Mutations in a nanobody designed against a DUF1320 domain-containing protein

The target is a DUF1320 domain-containing protein from Oscillospiraceae.

Target sequence: MSCWEVKDYLGELTDISAYKEEEILPLCRSCIKEIDSRLKPDADREDFRVIAAAAGLAYYKLALKKSSLESEPSITSFKAGDVSIEQDSKTVEDFLERAKDFYDKKSADIIPLCKDDSFAFNQIKVM

Starting nanobody, numbered sequentially along the chain: QVQLQESGGGLVQPGGSLRLSCAASGSTLIARIMGWYRQDPGKGRELVALILSTGKAYYAGSVKGRFTISRDNAKNTVYLEMSSLKPEDTAVYYCNALFRDSYQIPTDFWGQGTQVTVSS

Folding the sequences together gives this model.
Amino acid sequence: MSCWEVKDYLGELTDISAYKEEEILPLCRSCIKEIDSRLKPDADREDFRVIAAAAGLAYYKLALKKSSLESEPSITSFKAGDVSIEQDSKTVEDFLERAKDFYDKKSADIIPLCKDDSFAFNQIKVM
Amino acid sequence: QVQLQESGGGLVQPGGSLRLSCAASGSTLIARIMGWYRQDPGKGRELVALILSTGKAYYAGSVKGRFTISRDNAKNTVYLEMSSLKPEDTAVYYCNALFRDSYQIPTDFWGQGTQVTVSS
């Protein structure tokens, strides 16, 4: 599992062209390490579900960072390419909720590859 | 609003070939990630193949070398060319497409499925 594969997947989830590589690549590497720490020692790290989970985590962390910056009293547009709109608080809330939901689904897909006590959830299938 | 319609399933003998198609309608946006999953009765969905908007493709180990995924971005359509089919390929095949909507929020959509049966 390479950070370039995770970055490519992340770029399908959100427009990352506005971010500098020095921001994106460390994020992707951090997310890879976090996902890897939950995997069984003999899990196939080349399984595309693992790449998707790492990209989903990176996407969620980007959403959290943007939501934190955009929660100030003045409503501003998400110019970094994720949301290019006249902003309101419901749109920001929907973005964060969707990012978390996406990550939760991809995280569930790798449960069979994870250590038995990594999460409280059993075999949750993403629809 | 986005709707996915699979086609091309059917009954085929072992060693045979099929071509699945899935067209996305209800959006003017091009799908970001498109793919195929399959499901046996009583089991979870299994990833078969995914293709990125760039054309980069990924395959499950069980189908690598036998199946080819491709896409036509102008038609928002994904294809799965299946060859050297085996009885264990029997399943309902589901199309999946990820879109970023007009607010660039990623959303997955699923088709209703098409039956593939490999039987002598």

All structures here, and all gains, losses and neutral effects, are computed rather than measured.

The first round tests R100L in the binder's CDR3. All told, the variant is predicted to bind no differently from the starting design, which remains the incumbent. Arg100 lies against target Leu13 and Thr14 and hydrogen-bonds to the Thr14 backbone, whereas leucine only grazes Glu12 and Leu13. Binder Arg32 meanwhile trades its salt bridge with target Glu12 for backbone hydrogen bonds to Gly11 and Glu12, which may compensate.

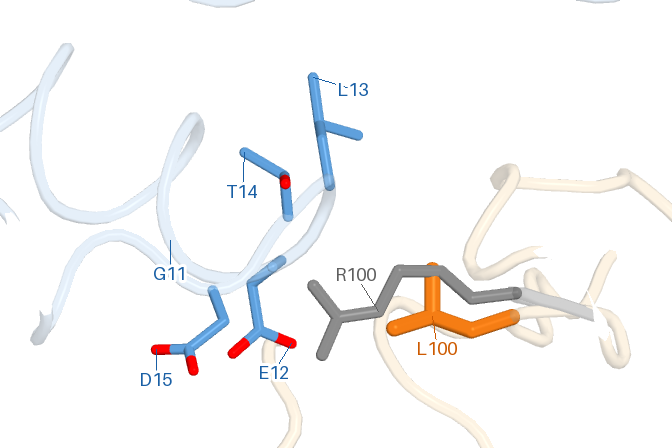
R100L near target Gly11 to Asp15, with the old side chain in gray, the new one in orange and target residues in blue. In every panel, a dashed line is a polar contact in that particular model; only those that persist from model to model count as bonds in the text.

With I33M in CDR1, predicted binding holds steady. Methionine keeps the isoleucine's contacts with target Tyr9 and Glu12 and adds a backbone hydrogen bond to Glu12, which brings no evident benefit.

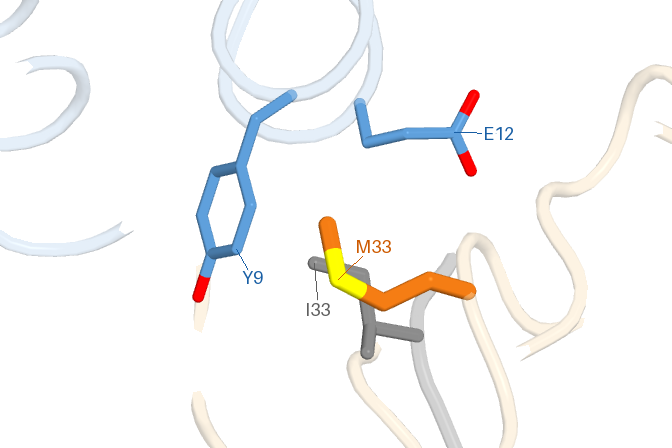
I33M beside target Tyr9 and Glu12.

After K56H in CDR2, the binder is expected to bind as before. Lys56 only brushes target Glu5 and Asp8, and histidine only brushes Asp8, so there is probably little to lose.

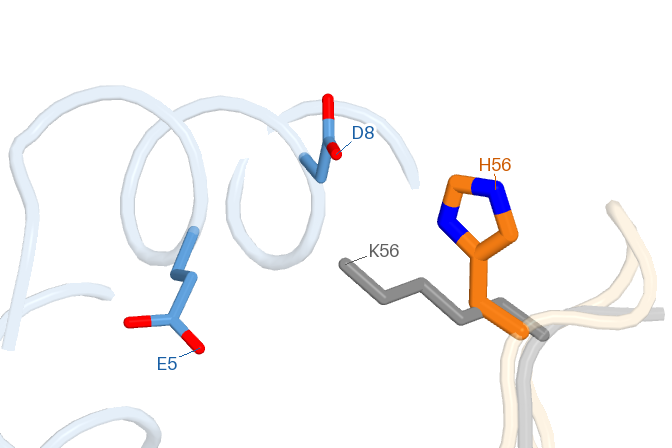
K56H beside target Glu5 and Asp8.

The P106M variant, altered in CDR3, is predicted to bind about as strongly as the incumbent. Proline contacts target Tyr59, and the longer methionine also reaches Leu13 and Phe102. Although other contacts form, binder Leu98 loses target Phe102 and binder Ile105 loses target Phe95, suggesting that hydrophobic packing is mostly redistributed.

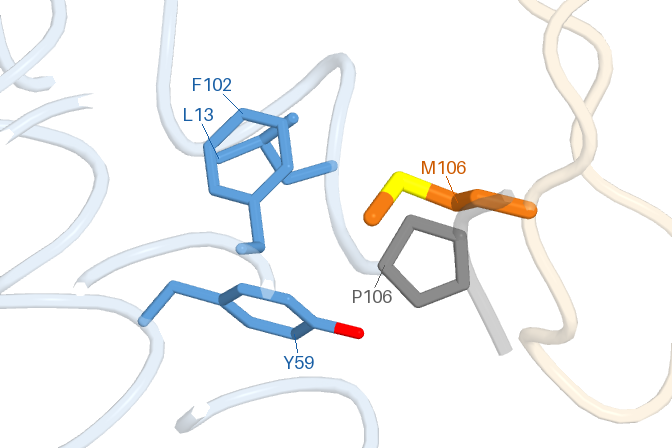
P106M among target Leu13, Tyr59 and Phe102.

Against the target, the K56R form performs on a par with the incumbent in the model. Arginine turns the lysine's marginal contact with target Asp8 into a salt bridge. The charges suit each other, but the cost of shedding water may offset the attraction.

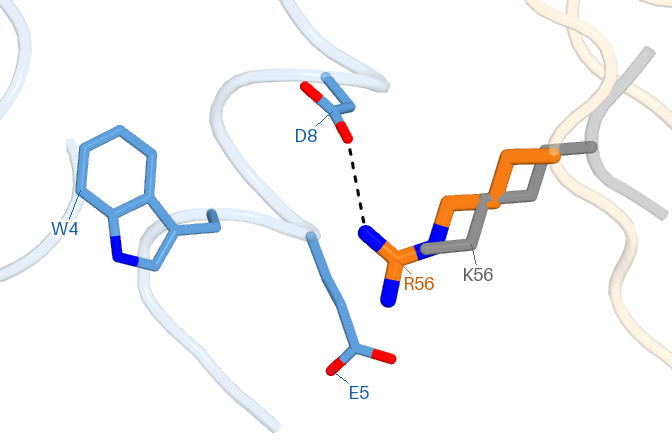
K56R near target Trp4, Glu5 and Asp8.

Q104L in CDR3 seems to leave predicted affinity intact. Glutamine skims target Leu13 and Asp15, while the leucine residue makes a backbone hydrogen bond with Tyr59. Binder Arg100 loses its bond to the target's Thr14 backbone, so gains and losses may cancel.

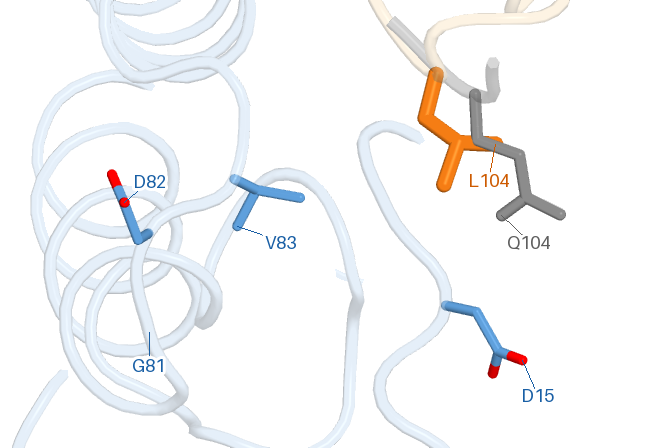
Q104L near target Asp15, Gly81, Asp82 and Val83.

All told, the CDR2 variant L50I is expected to bind no differently. Leucine and isoleucine are equally large and similarly hydrophobic, and both rest against target Phe48.

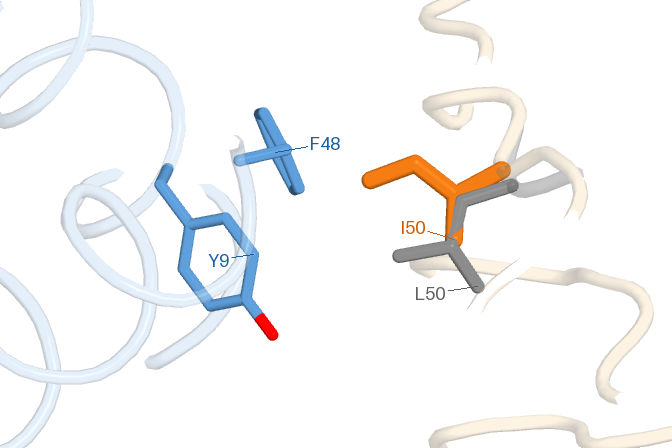
L50I beside target Tyr9 and Phe48.

With L52D in CDR2 and I105S in CDR3 together, predicted binding weakens, and the starting design stays the incumbent. Leu52 sits against target Glu12, but aspartate hardly reaches it and brings a like charge close. Ser105 keeps the isoleucine's contact with target Phe95 but loses Arg98. Charge repulsion and reduced hydrophobic surface are both plausible causes, and this round cannot separate them.

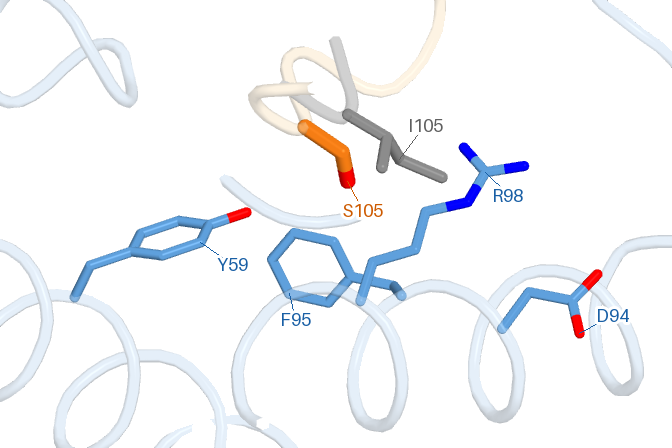
I105S near target Tyr59, Asp94, Phe95 and Arg98.

After P106F, the binder is predicted to bind as before. Phenylalanine extends the proline's contact with target Tyr59 to Leu13 and Phe102, and forms a backbone hydrogen bond with Arg98. As with methionine, binder Leu98 loses target Phe102, so the extra bulk may simply displace a neighbor.

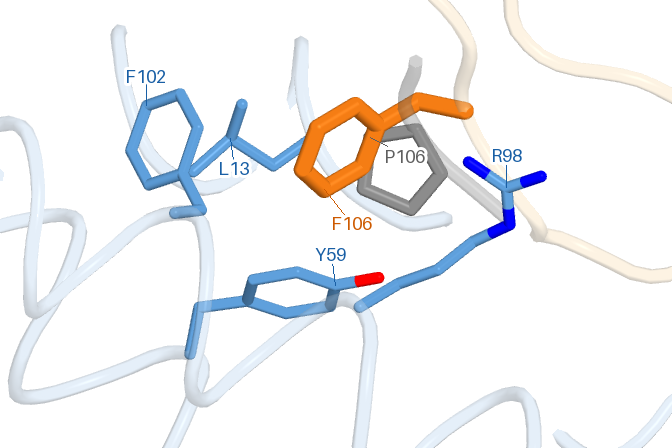
P106F among target Leu13, Tyr59, Arg98 and Phe102.

The L52V variant is predicted to bind less strongly than the incumbent and is dropped. Valine still contacts target Glu12, but the adjacent binder Ser53 loses its backbone hydrogen bond to that residue. A new bond from binder Gln104 to target Thr14 evidently does not compensate. The shorter, beta-branched side chain may seat CDR2 less well.

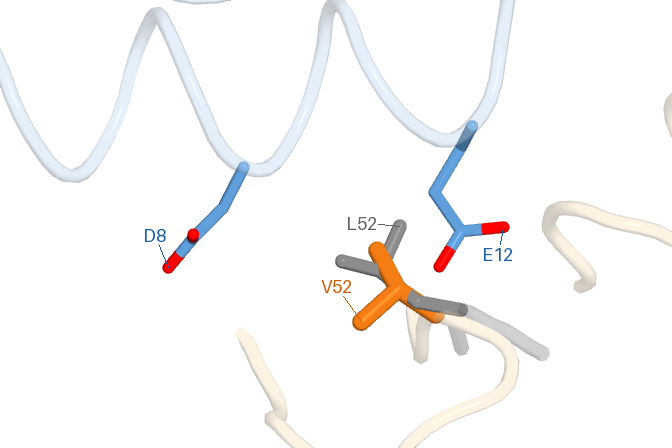
L52V beside target Asp8 and Glu12.

Against the target, the L50F form is modelled to perform on a par with the incumbent. Phenylalanine gives up the leucine's contact with target Phe48 and only grazes Tyr9. That contact appears dispensable, perhaps because binder Leu47 and Tyr58 also cover Phe48.

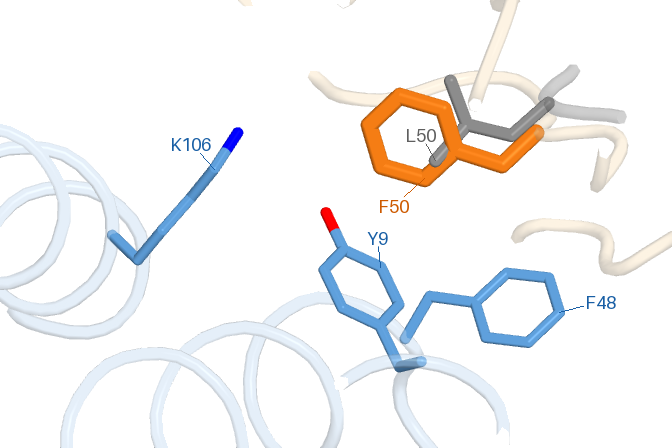
L50F near target Tyr9, Phe48 and Lys106.

L52I and S53V, made together in CDR2, seem to diminish predicted affinity sharply and are not kept. Leu52's packing against target Glu12 and Ser53's hydrogen bonds to it give way to glancing contacts. Valine has no hydroxyl to offer a carboxylate, and isoleucine again places a beta branch at position 52. The individual shares are unknown, but the result suggests that the hold on Glu12 is central.

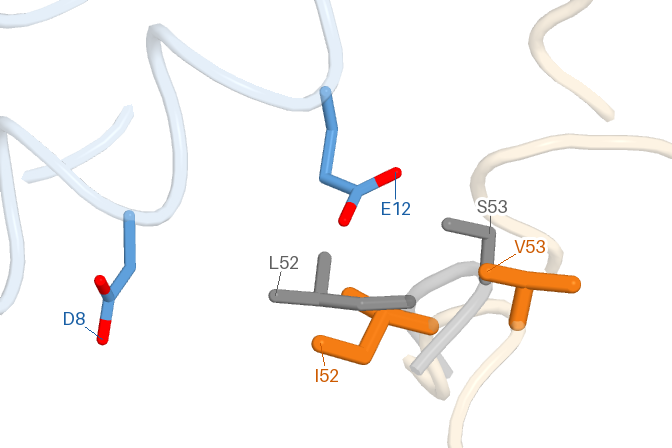
L52I and S53V beside target Asp8 and Glu12.

All told, the CDR3 variant D108E is predicted to bind more strongly, and it becomes the incumbent. Aspartate only skims target Phe102. Glutamate, one methylene longer, lies against that ring and forms a salt bridge with target Lys106, so added reach probably explains the gain. Binder Leu52 also picks up target Asp8, and binder Pro106 picks up target Leu13, but both contacts appear in neutral rounds too.

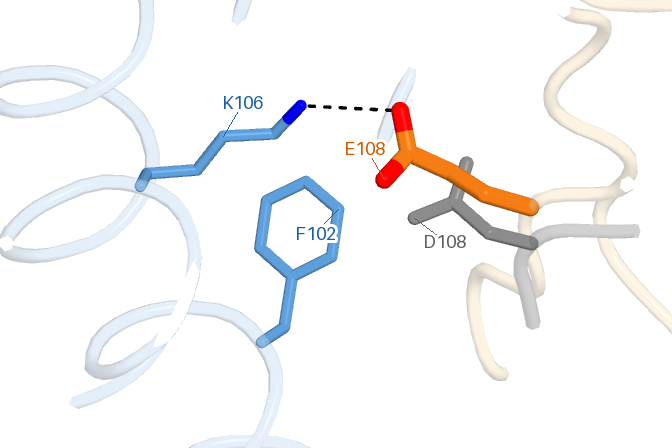
D108E beside target Phe102 and Lys106.

With Y58H in CDR2, computed binding holds steady, and the D108E design stands. Tyrosine contacts target Phe48 and Ile51, while the smaller histidine ring keeps only Phe48. The Ile51 contact apparently contributes little.

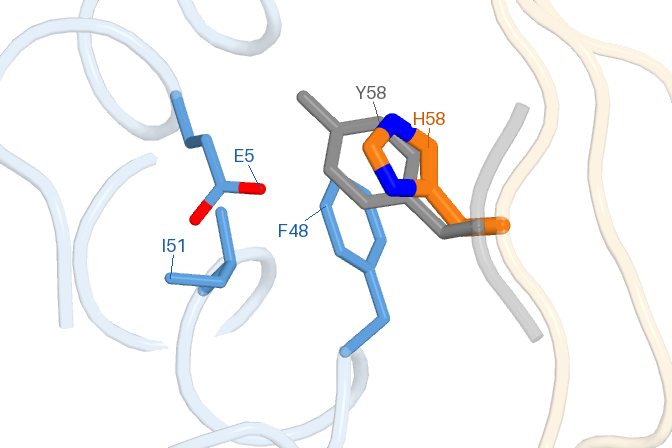
Y58H near target Glu5, Phe48 and Ile51.

After L52Y, the binder is predicted to bind more tightly, and the mutation joins D108E in the incumbent. Leucine contacts target Asp8 and Glu12, and tyrosine keeps both while reaching Tyr9 and Phe48. Its broad ring appears to fill space between the acidic and aromatic residues that the smaller side chains tried here leave open.

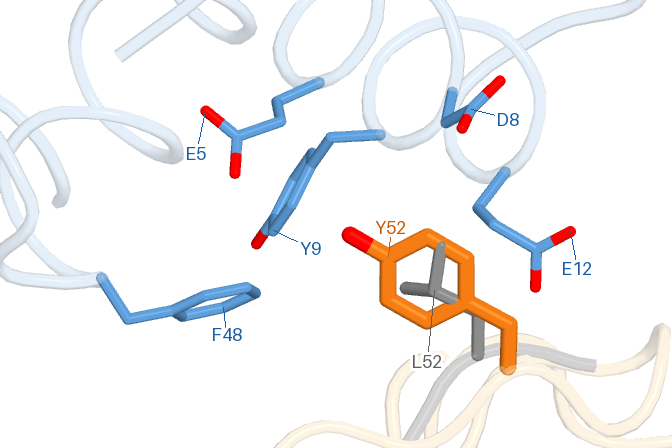
L52Y among target Glu5, Asp8, Tyr9, Glu12 and Phe48.

The P106V variant is predicted to bind about as strongly as the incumbent and is not kept. Proline by now touches target Leu13, Tyr59 and Phe102, and valine does the same while adding a backbone hydrogen bond with Tyr59. Other contacts shift both ways: binder Gln104 gains target Phe95, for example, while binder Asp101 loses a salt bridge with target Arg98. Position 106 seems to tolerate varied nonpolar shapes.

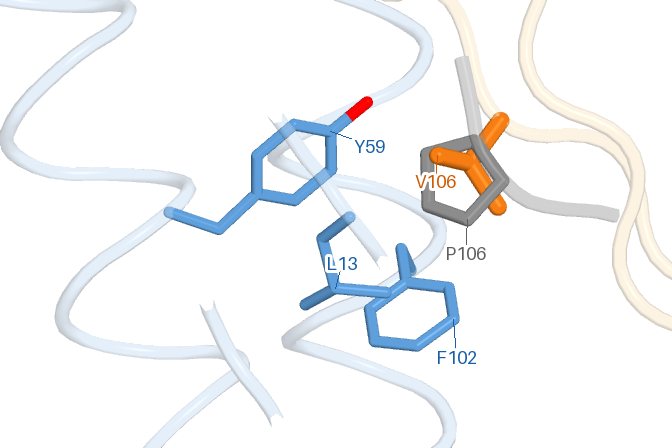
P106V among target Leu13, Tyr59 and Phe102.

Against the target, the form combining I33T and Y58W is predicted to perform better than the incumbent, and both mutations are carried forward. Thr33 keeps the isoleucine's contacts with target Tyr9 and Glu12 and adds a backbone hydrogen bond to Glu12. Trp58, like the tyrosine, rests on target Phe48 and hydrogen-bonds to the Glu46 backbone. The contacts do not clearly explain the gain, since I33M added a similar bond without benefit, and neither mutation is tested alone.

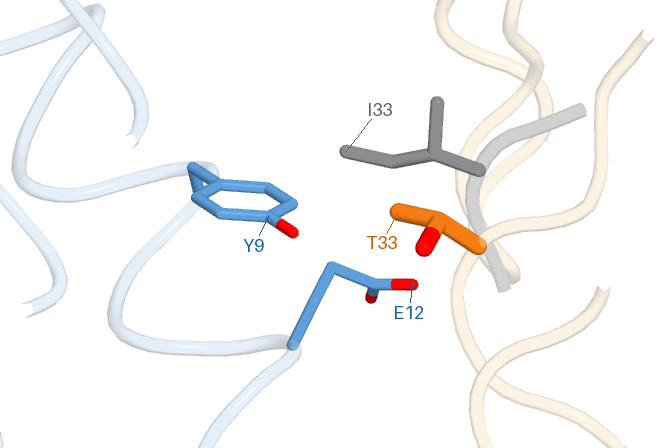
I33T beside target Tyr9 and Glu12.

F99Y in CDR3 seems to leave predicted affinity intact, and the incumbent is unchanged. Neither phenylalanine nor tyrosine makes a lasting contact with the target, so the added hydroxyl presumably finds no partner there.

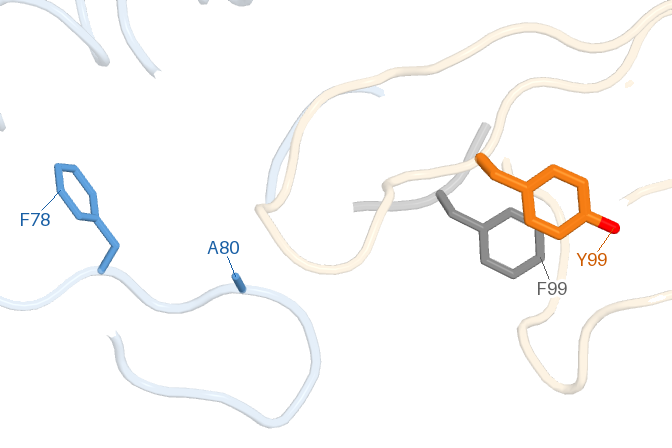
F99Y with target Phe78 and Ala80.

The best design overall carries I33T, L52Y, Y58W and D108E. It is predicted to bind far more strongly than the starting nanobody, and its interface is modelled with confidence.

Final sequence: QVQLQESGGGLVQPGGSLRLSCAASGSTLIARTMGWYRQDPGKGRELVALIYSTGKAWYAGSVKGRFTISRDNAKNTVYLEMSSLKPEDTAVYYCNALFRDSYQIPTEFWGQGTQVTVSS

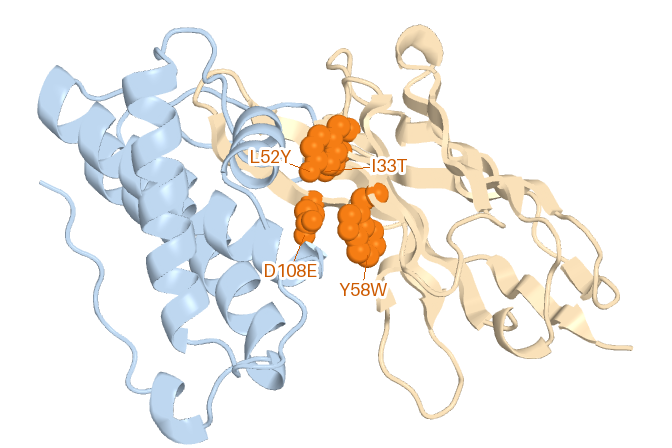
The final complex, with the target in pale blue, the binder in pale orange and the side chains that differ from the start as orange spheres.

The predictions favor a binder that holds target Glu12 closely and covers the neighboring Tyr9 and Phe48. They favor a large aromatic residue at binder position 52, with a small hydrogen-bonding serine retained at 53. Threonine at 33 and tryptophan at 58 are favored as a pair. In CDR3, position 108 does better with an acid long enough to reach target Lys106, while the nonpolar residues at binder positions 98, 105 and 106 together cover target Leu13, Tyr59, Phe95 and Phe102.

Binder positions 50, 56, 99, 100, 104 and 106 accept the substitutions tried with no clear predicted change, even when new contacts form. The predictions argue against valine at 52, against aspartate there combined with serine at 105, and most strongly against the Ile52 and Val53 pair, which loosens the modelled hold on target Glu12.